The target was C5O18_09595, a UPF0301 family protein from Gammaproteobacteria. Its site was a stretch of beta sheet with adjoining loops and helices, where hydrophobic side chains lay among histidines and charged residues. Nothing was measured in a lab: every structure and every outcome here was computed.

Target sequence: MTLPDANLANQLLVAMPELDDGLFSRAVIYVFRHDKEGAAGLIVNHPSDVRFDHLLQEMRLPPLKPLARPEQPVLVGGPVHPELGFVLHRGHGPWTSTLLSGEDLAITHSRDVLDAISQGHGPEDYLVSLGYAGWAPGQLEQELADNAWLTAPASERVLFELPYETRWEEAIKQLGLDWRLMSHEVGHA

Starting minibinder, the first running best: MFPDSYPDLSPEEFVRYFRVMEPEDVKKYLIENGVSLEEIESLPGLSEEDRELLKKYWREAEAERRR

The predicted pose of the binder on its target:
């Protein structure tokens, strides 16, 4: 397994089957920052018990009409600062506090994207999370060297379309791999 | 939560966000809010690594301003 020298921002980290680290077991993480100072990402397959429409009501942004997915949960993005909100979305919209990620994705932290969503003018494809996953300098690179993660291209299916519980297996499948063979290979090596 | 904008973050909010901001936005915050090195040293809630990174951004912002 070759460690990339390249920036992993705008890629997925897919937990190897034998990773047994609580929140990160079978996690799919969208990496939005990776440099010499560390990395940051959002888990995209771990729903919380908080509904997004209830979050909007708490922020005094009740939807003007039912959301496209009225039972949509807020996701657990990771253990760091669980009070911080993120909207990962397609398109580079006009919102104030946006981190661009690749050519077609962005993460917006500012209230204005939620206001747009509540009015029916938000991004068409998005997910909402609280908290994030962080890595200290060199930590992600070491975890890759230790075979804790696979890297995969970020895809619309995995980020926005598939049921949460299917995202891990699909991300592996899109690499042309079968997770059952990966687990047997590691266990029999 | 979701702030209105990065320049309006309180110091307590800023220390939570700067690791997930673009470096240029961090520098902009430091400049627009007039943050000094002394203030960075005294900010609560920062690890030593976070404090050193924030000082690095401060020095970069100062260098860019003096050009």
């Amino acid at each position: 397994m070759t460690l990339p020298d390249a920036n992993l921002a705008n890629q997925l980290l897919v937990a190897m089957p034998e990773l047994d680290d609580g929140l990160f077991s079978r996690a799919v993480i969208y990496v939005f920052r990776h440099d010499k100072e560390g990395a940051a990402g959002l888990i995209v397959n771990h729903p919380s018990d908080v509904r997004f429409d209830h979050l909007l009501q708490e922020m005094r942004l009740p939807p003007l009409k039912p959301l496209a997915r009225p039972e949509q949960p807020v996701l657990v993005g990771g253990p760091v600062h669980p009070e911080l909100g993120f909207v990962l979305h397609r398109g580079h919209g006009p919102w104030t506090s946006t981190l661009l990620s690749g050519e077609d994705l962005a993460i917006t932290h500012s209230r204005d994207v939620l206001d747009a969503i509540s009015q029916g003018h938000g991004p068409e494809d998005y997910l909402v999370s609280l908290g994030y996953a962080g890595w200290a300098p060199g930590q992600l690179e070491q975890e890759l060297a230790d075979n804790a993660w696979l890297t995969a291209p970020a895809s619309e299916r995995v980020l926005f379309e598939l049921p949460y519980e299917t995202r891990w297996e699909e991300a592996i499948k899109q690499l042309g791999l079968d997770w059952r063979l990966m687990s047997h290979e590691v266990g029999h090596a | 939560m979701f702030p209105d904008s990065y320049p309006d973050l309180s110091p307590e909010e800023f220390v939570r966000y700067f690791r997930v901001m673009e470096p240029e936005d961090v520098k902009k915050y430091l400049i627009e809010n007039g943050v000094s090195l002394e203030e960075i040293e005294s900010l609560p809630g920062l690890s030593e690594e976070d404090r050193e990174l924030l000082k690095k951004y401060w020095r970069e912002a100062e260098a860019e301003r003096r050009r």

The 67-residue binder met the site mainly through its N-terminal loop, its first helix and the loop after that helix. All swaps were made in the binder.

## Mutant 1: D4S/V20G/E49V

D4S/V20G/E49V, compared with the running best, was predicted to reduce affinity sharply. Binder V20 had packed against target F32, F86, H109 and Y132, while D4 only grazed the target and E49 made no lasting contact. The mutant had no reliable pose. Glycine would leave that aromatic patch uncovered, a plausible cause that these combined swaps could not establish.

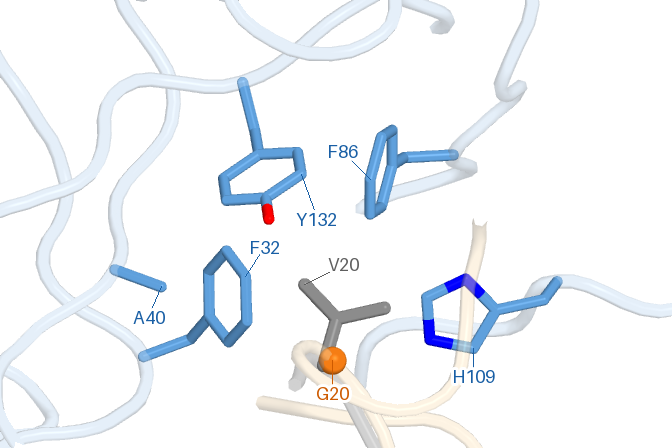
V20G laid onto the earlier design's pose near target F32, F86, H109 and Y132, with the old side chain gray, the new one orange and target residues blue. Here and below, any dashes link polar atoms that lie close in one sampled model; the text goes by what most predictions agree on, which may be fewer bonds.

## Mutant 2: S5R/E22G/W58F

The computed outcome of S5R/E22G/W58F was a less stable complex, with no dependable pose. Binder S5 had brushed target T96 and S97, E22 had rested on target L99, and W58 had no steady contact. Glycine may have loosened the loop, but the swaps could not be separated.

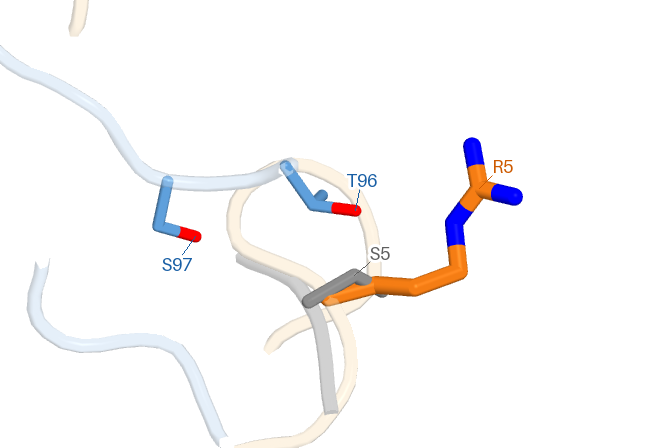
S5R beside target T96 and S97.

## Mutant 3: P3I/R19L

The thing to know about P3I/R19L is that it strengthened the predicted interaction. Binder I3 kept proline's backbone hydrogen bond with target R111, added another with target H109 and packed on that histidine. Unlike proline, isoleucine has a backbone NH to donate.

Binder L19 kept the backbone hydrogen bond to target R33 and removed a positive charge from beside it, at the cost of a hydrogen bond to the target's E37 backbone. Binder F2 also reached target V128. Either swap could have helped, and both entered the running best.

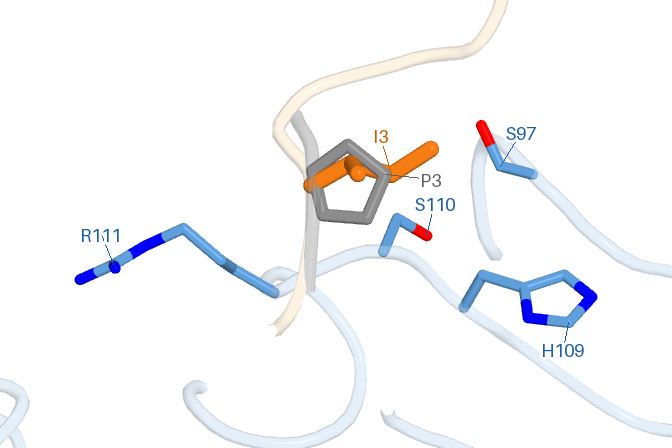
P3I beside target S97, H109, S110 and R111.

## Mutant 4: M21R

The M21R mutant's predicted affinity sank far below the running best, and no convincing pose emerged. Binder M21 had only skimmed target L99, so its contacts did not explain the loss. Methionine may have supported the binder's own loop in a way arginine could not.

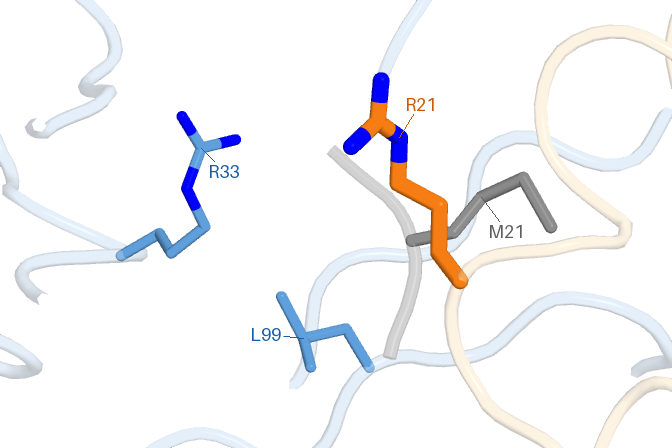
M21R with target R33 and L99.

## Mutant 5: F2M

F2M was predicted to reduce affinity severely against the running best. Binder F2 had filled a pocket formed by target M59, G85, F86, V87, H109, S110, R111, L114 and V128. With methionine, the binder could not be placed reliably. Hydrophobicity alone was apparently insufficient, and the pocket probably needed phenylalanine's broad, rigid ring.

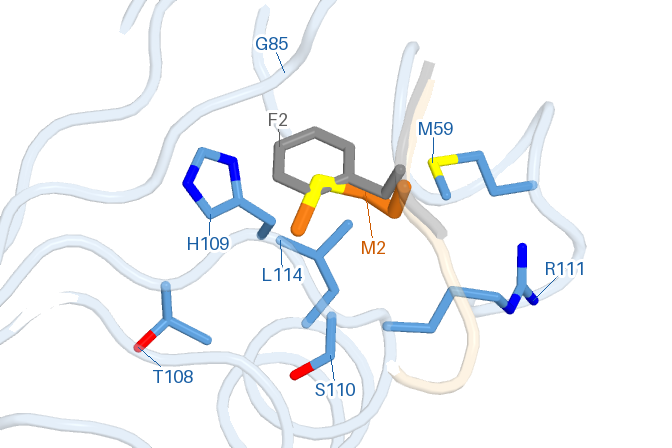
F2M among target M59, G85, H109, R111 and L114.

## Mutant 6: D4N

D4N destabilized the modelled complex. Binder D4 had lightly touched target T96, S110 and R111. N4 made a backbone hydrogen bond to target T96, while binder E22 lost its bond to the target's L100 backbone. Aspartate's negative charge may have mattered near target R111, even without a salt bridge.

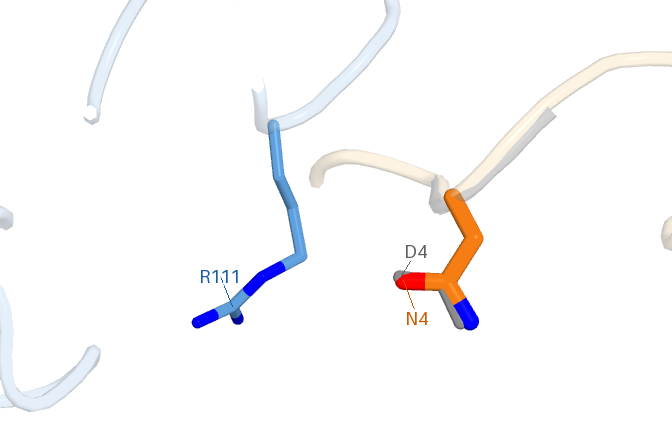
D4N beside target R111.

## Mutant 7: Y6R/M21L/E22K

Y6R/M21L/E22K greatly weakened the predicted interaction and left the pose uncertain. Binder Y6 had packed on target S97 and bonded to it through the backbone. Binder M21 and E22 had lain by target L99, with E22 also bonding to the target's L100 backbone. Losing the ring, reshaping position 21 or reversing the charge could each have hurt.

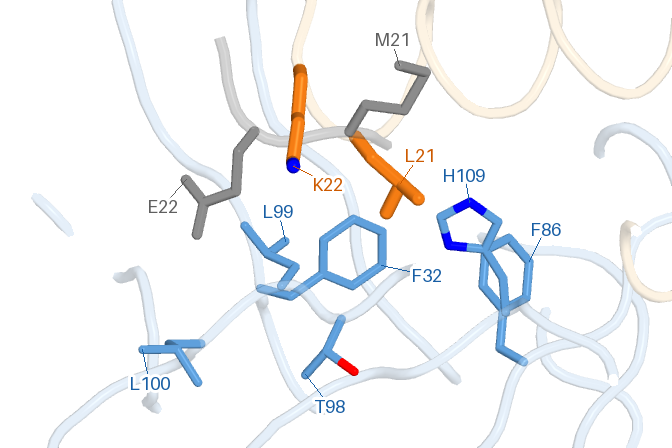
M21L and E22K near target F32, F86, L99 and L100.

## Mutant 8: R16I

The R16I mutant's affinity was expected to fall well below the running best. Binder R16 had packed on target H81 and formed a salt bridge with target E83. Short, uncharged isoleucine could not make that bridge, which probably explained why no trustworthy pose remained.

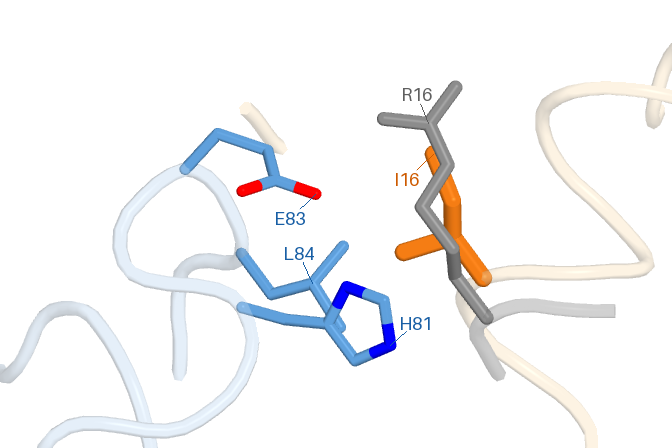
R16I facing target H81, E83 and L84.

## Mutant 9: E22P

E22P, compared with the running best, was predicted to enhance affinity. Binder P22 still packed on target L99 but gave up glutamate's hydrogen bond to the target's L100 backbone, so that bond was dispensable. Proline may have stiffened the loop while offering the leucine a nonpolar partner. The swap was carried forward.

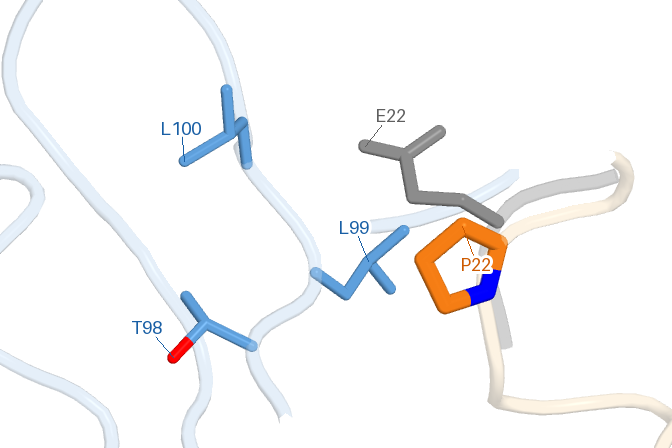
E22P beside target T98, L99 and L100.

## Mutant 10: M1N/I3T/Y6T

The outcome of M1N/I3T/Y6T was a heavily destabilized complex in the prediction, with no settled pose. Binder M1 had made backbone hydrogen bonds with target E83 and G85. Binder I3 and Y6 had both packed on and hydrogen-bonded to target H109. Smaller polar residues could in principle keep backbone bonds, so lost packing was a likelier cause, though no single swap could be blamed.

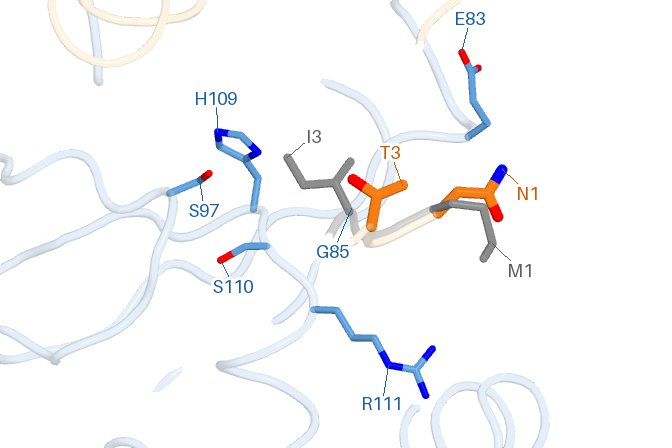
M1N and I3T near target E83, G85, H109 and R111.

## Mutant 11: F18V/S36T

The thing to know about F18V/S36T is that it weakened the computed interaction greatly. Neither position held a steady target contact before or after, and binder V20 even gained packing on target H109. The contacts gave no explanation, although shrinking F18 might have disturbed the binder's own core.

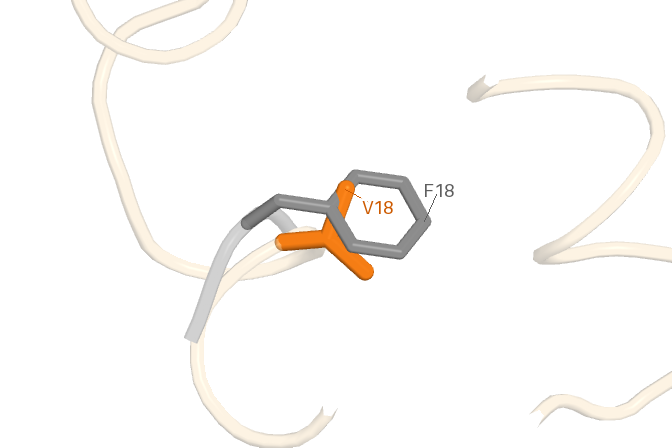
F18V, with no target residue close enough to draw.

## Mutant 12: R16K/P23K/S42N

The R16K/P23K/S42N mutant's predicted affinity rose above the running best. Binder K16 kept arginine's salt bridge with target E83 and its packing on target H81 and L84, as suited another long, positive side chain. Positions 23 and 42 stayed off the interface, while binder K56 gained a salt bridge with target E37. No swap could be credited alone, and all three were kept.

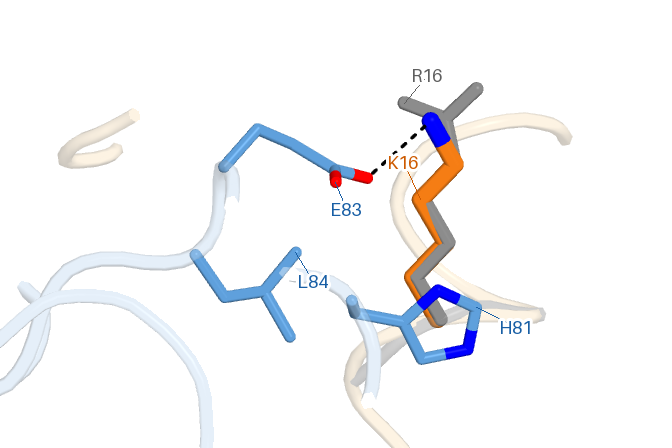
R16K facing target H81, E83 and L84.

## Mutant 13: F18V/L43I

F18V/L43I was predicted to reduce affinity relative to the running best. Neither position engaged the target before or after. Binder F2 gained packing on target S110, and binder K56 on target E37, so added contacts did not ensure a better design. A second loss involving F18V hinted at a structural role for that phenylalanine.

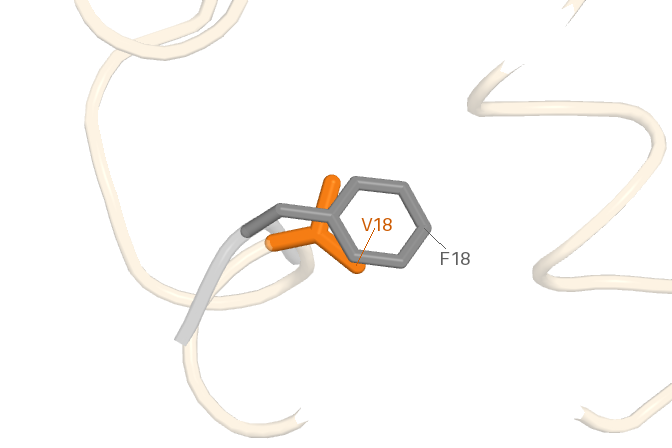
F18V, with no target residue within drawing range.

## Mutant 14: E49N

E49N left the modelled complex essentially unchanged. Neither glutamate nor asparagine at this position in the binder's fourth helix made a lasting target contact, so the charge apparently mattered little. The running best kept E49.

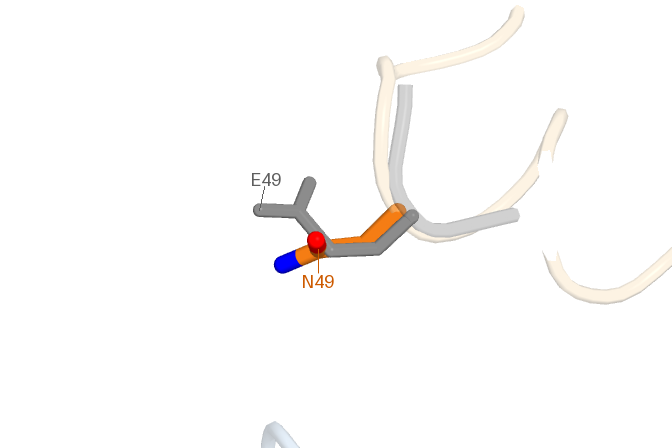
E49N, with no target residue near enough to show.

## Mutant 15: D4N/Y6I/V20T

D4N/Y6I/V20T weakened the predicted interaction drastically, leaving no credible pose. Binder Y6 had packed on and bonded to target S97 and H109, and V20 had covered target F32, F86 and Y132. Isoleucine removed tyrosine's ring and hydroxyl, while threonine brought a polar group to the aromatic patch. Either may have compounded the cost seen earlier for D4N alone.

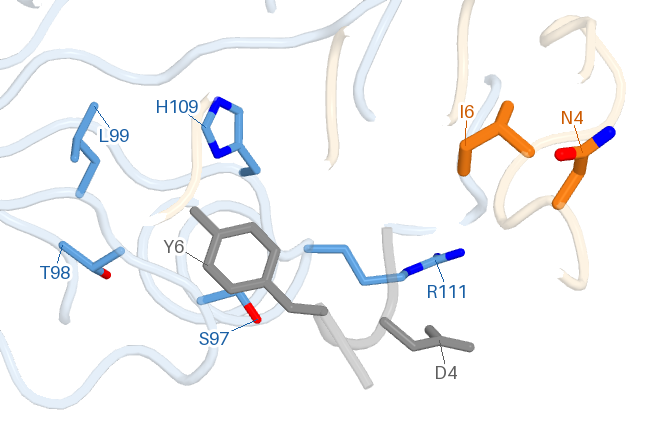
Y6I and D4N laid onto the earlier design's pose near target S97, H109 and R111.

## Mutant 16: M1L/F2H/K16H

The M1L/F2H/K16H mutant's computed affinity dropped far below the running best, and its pose was unresolved. Binder M1 had bonded to target G85 backbone to backbone, F2 had filled the pocket, and K16 had paired with target E83. Histidine is more polar than phenylalanine and, unlike lysine, mostly uncharged. Both histidine swaps were plausible causes, but neither was isolated.

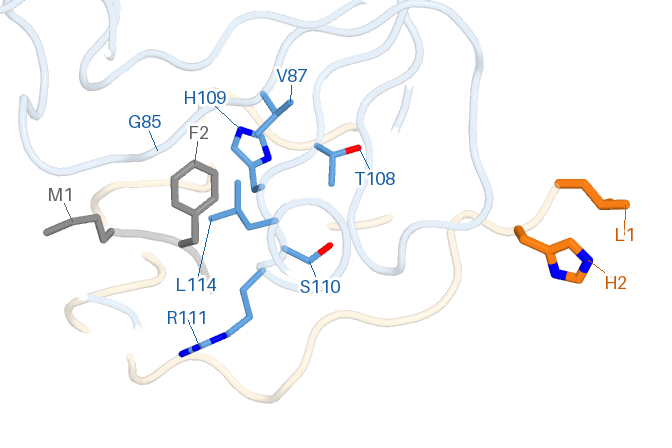
F2H and M1L laid onto the earlier design's pose near target G85, V87, H109, R111 and L114.

## Mutant 17: F18V/E49N

F18V/E49N, compared with the running best, was predicted to reduce affinity. Binder N49 newly packed on target P137, while position 18 stayed clear of the target. Because E49N alone had been neutral on this background, F18V was the likely cause, perhaps through poorer support for the first helix.

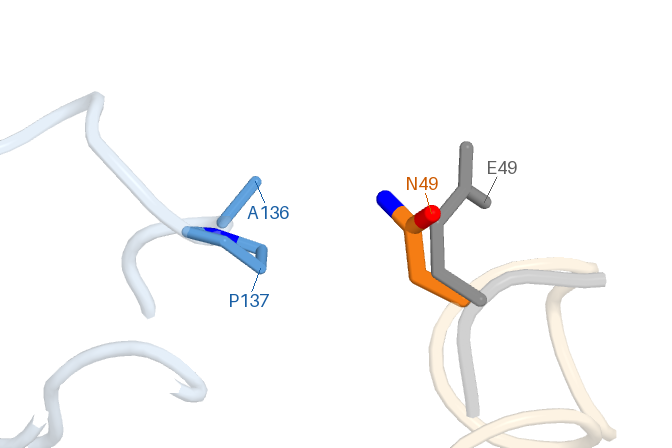
E49N beside target A136 and P137.

## The design and its target

Mutant 12 was the best overall, carrying P3I/R16K/R19L/E22P/P23K/S42N. Its interface was predicted with confidence, and its computed binding was far better than the starting design's.

Final sequence: MFIDSYPDLSPEEFVKYFLVMPKEDVKKYLIENGVSLEEIENLPGLSEEDRELLKKYWREAEAERRR

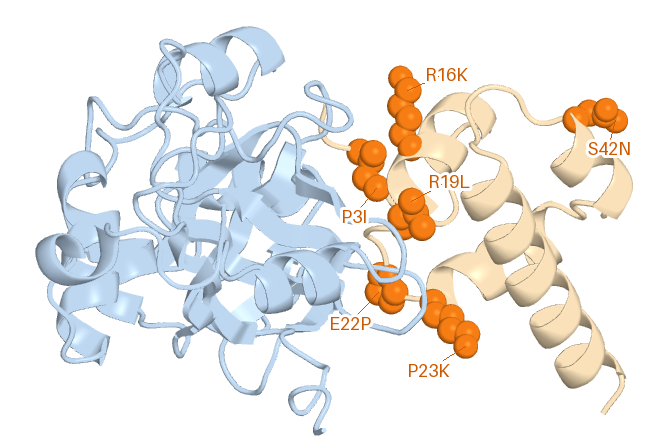
The final complex, with the target pale blue, the binder pale orange and side chains that differ from the start as orange spheres.

The predictions favored phenylalanine at binder position 2, filling the pocket around target F86, V87 and L114. Around it, they favored backbone hydrogen bonds from binder M1 to target G85 and from I3 to target H109 and R111, with aspartate at position 4. Binder position 16 needed a long, positive side chain facing target E83, and proline suited position 22 against target L99.

The best design also kept binder Y6 on target S97 and H109, Y17 on target L84 and H109, and V20 on target F32, F86 and Y132. It placed uncharged L19 beside target R33, and L53 and K56 against target E37. None of these was tested alone.

The predictions argued against replacing binder F2 even with methionine, removing the charge at position 4 or 16, putting arginine at 21, or shrinking F18. Those last two positions had little or no target contact, so this target appeared to want a well-supported binder fold as well as matching side chains.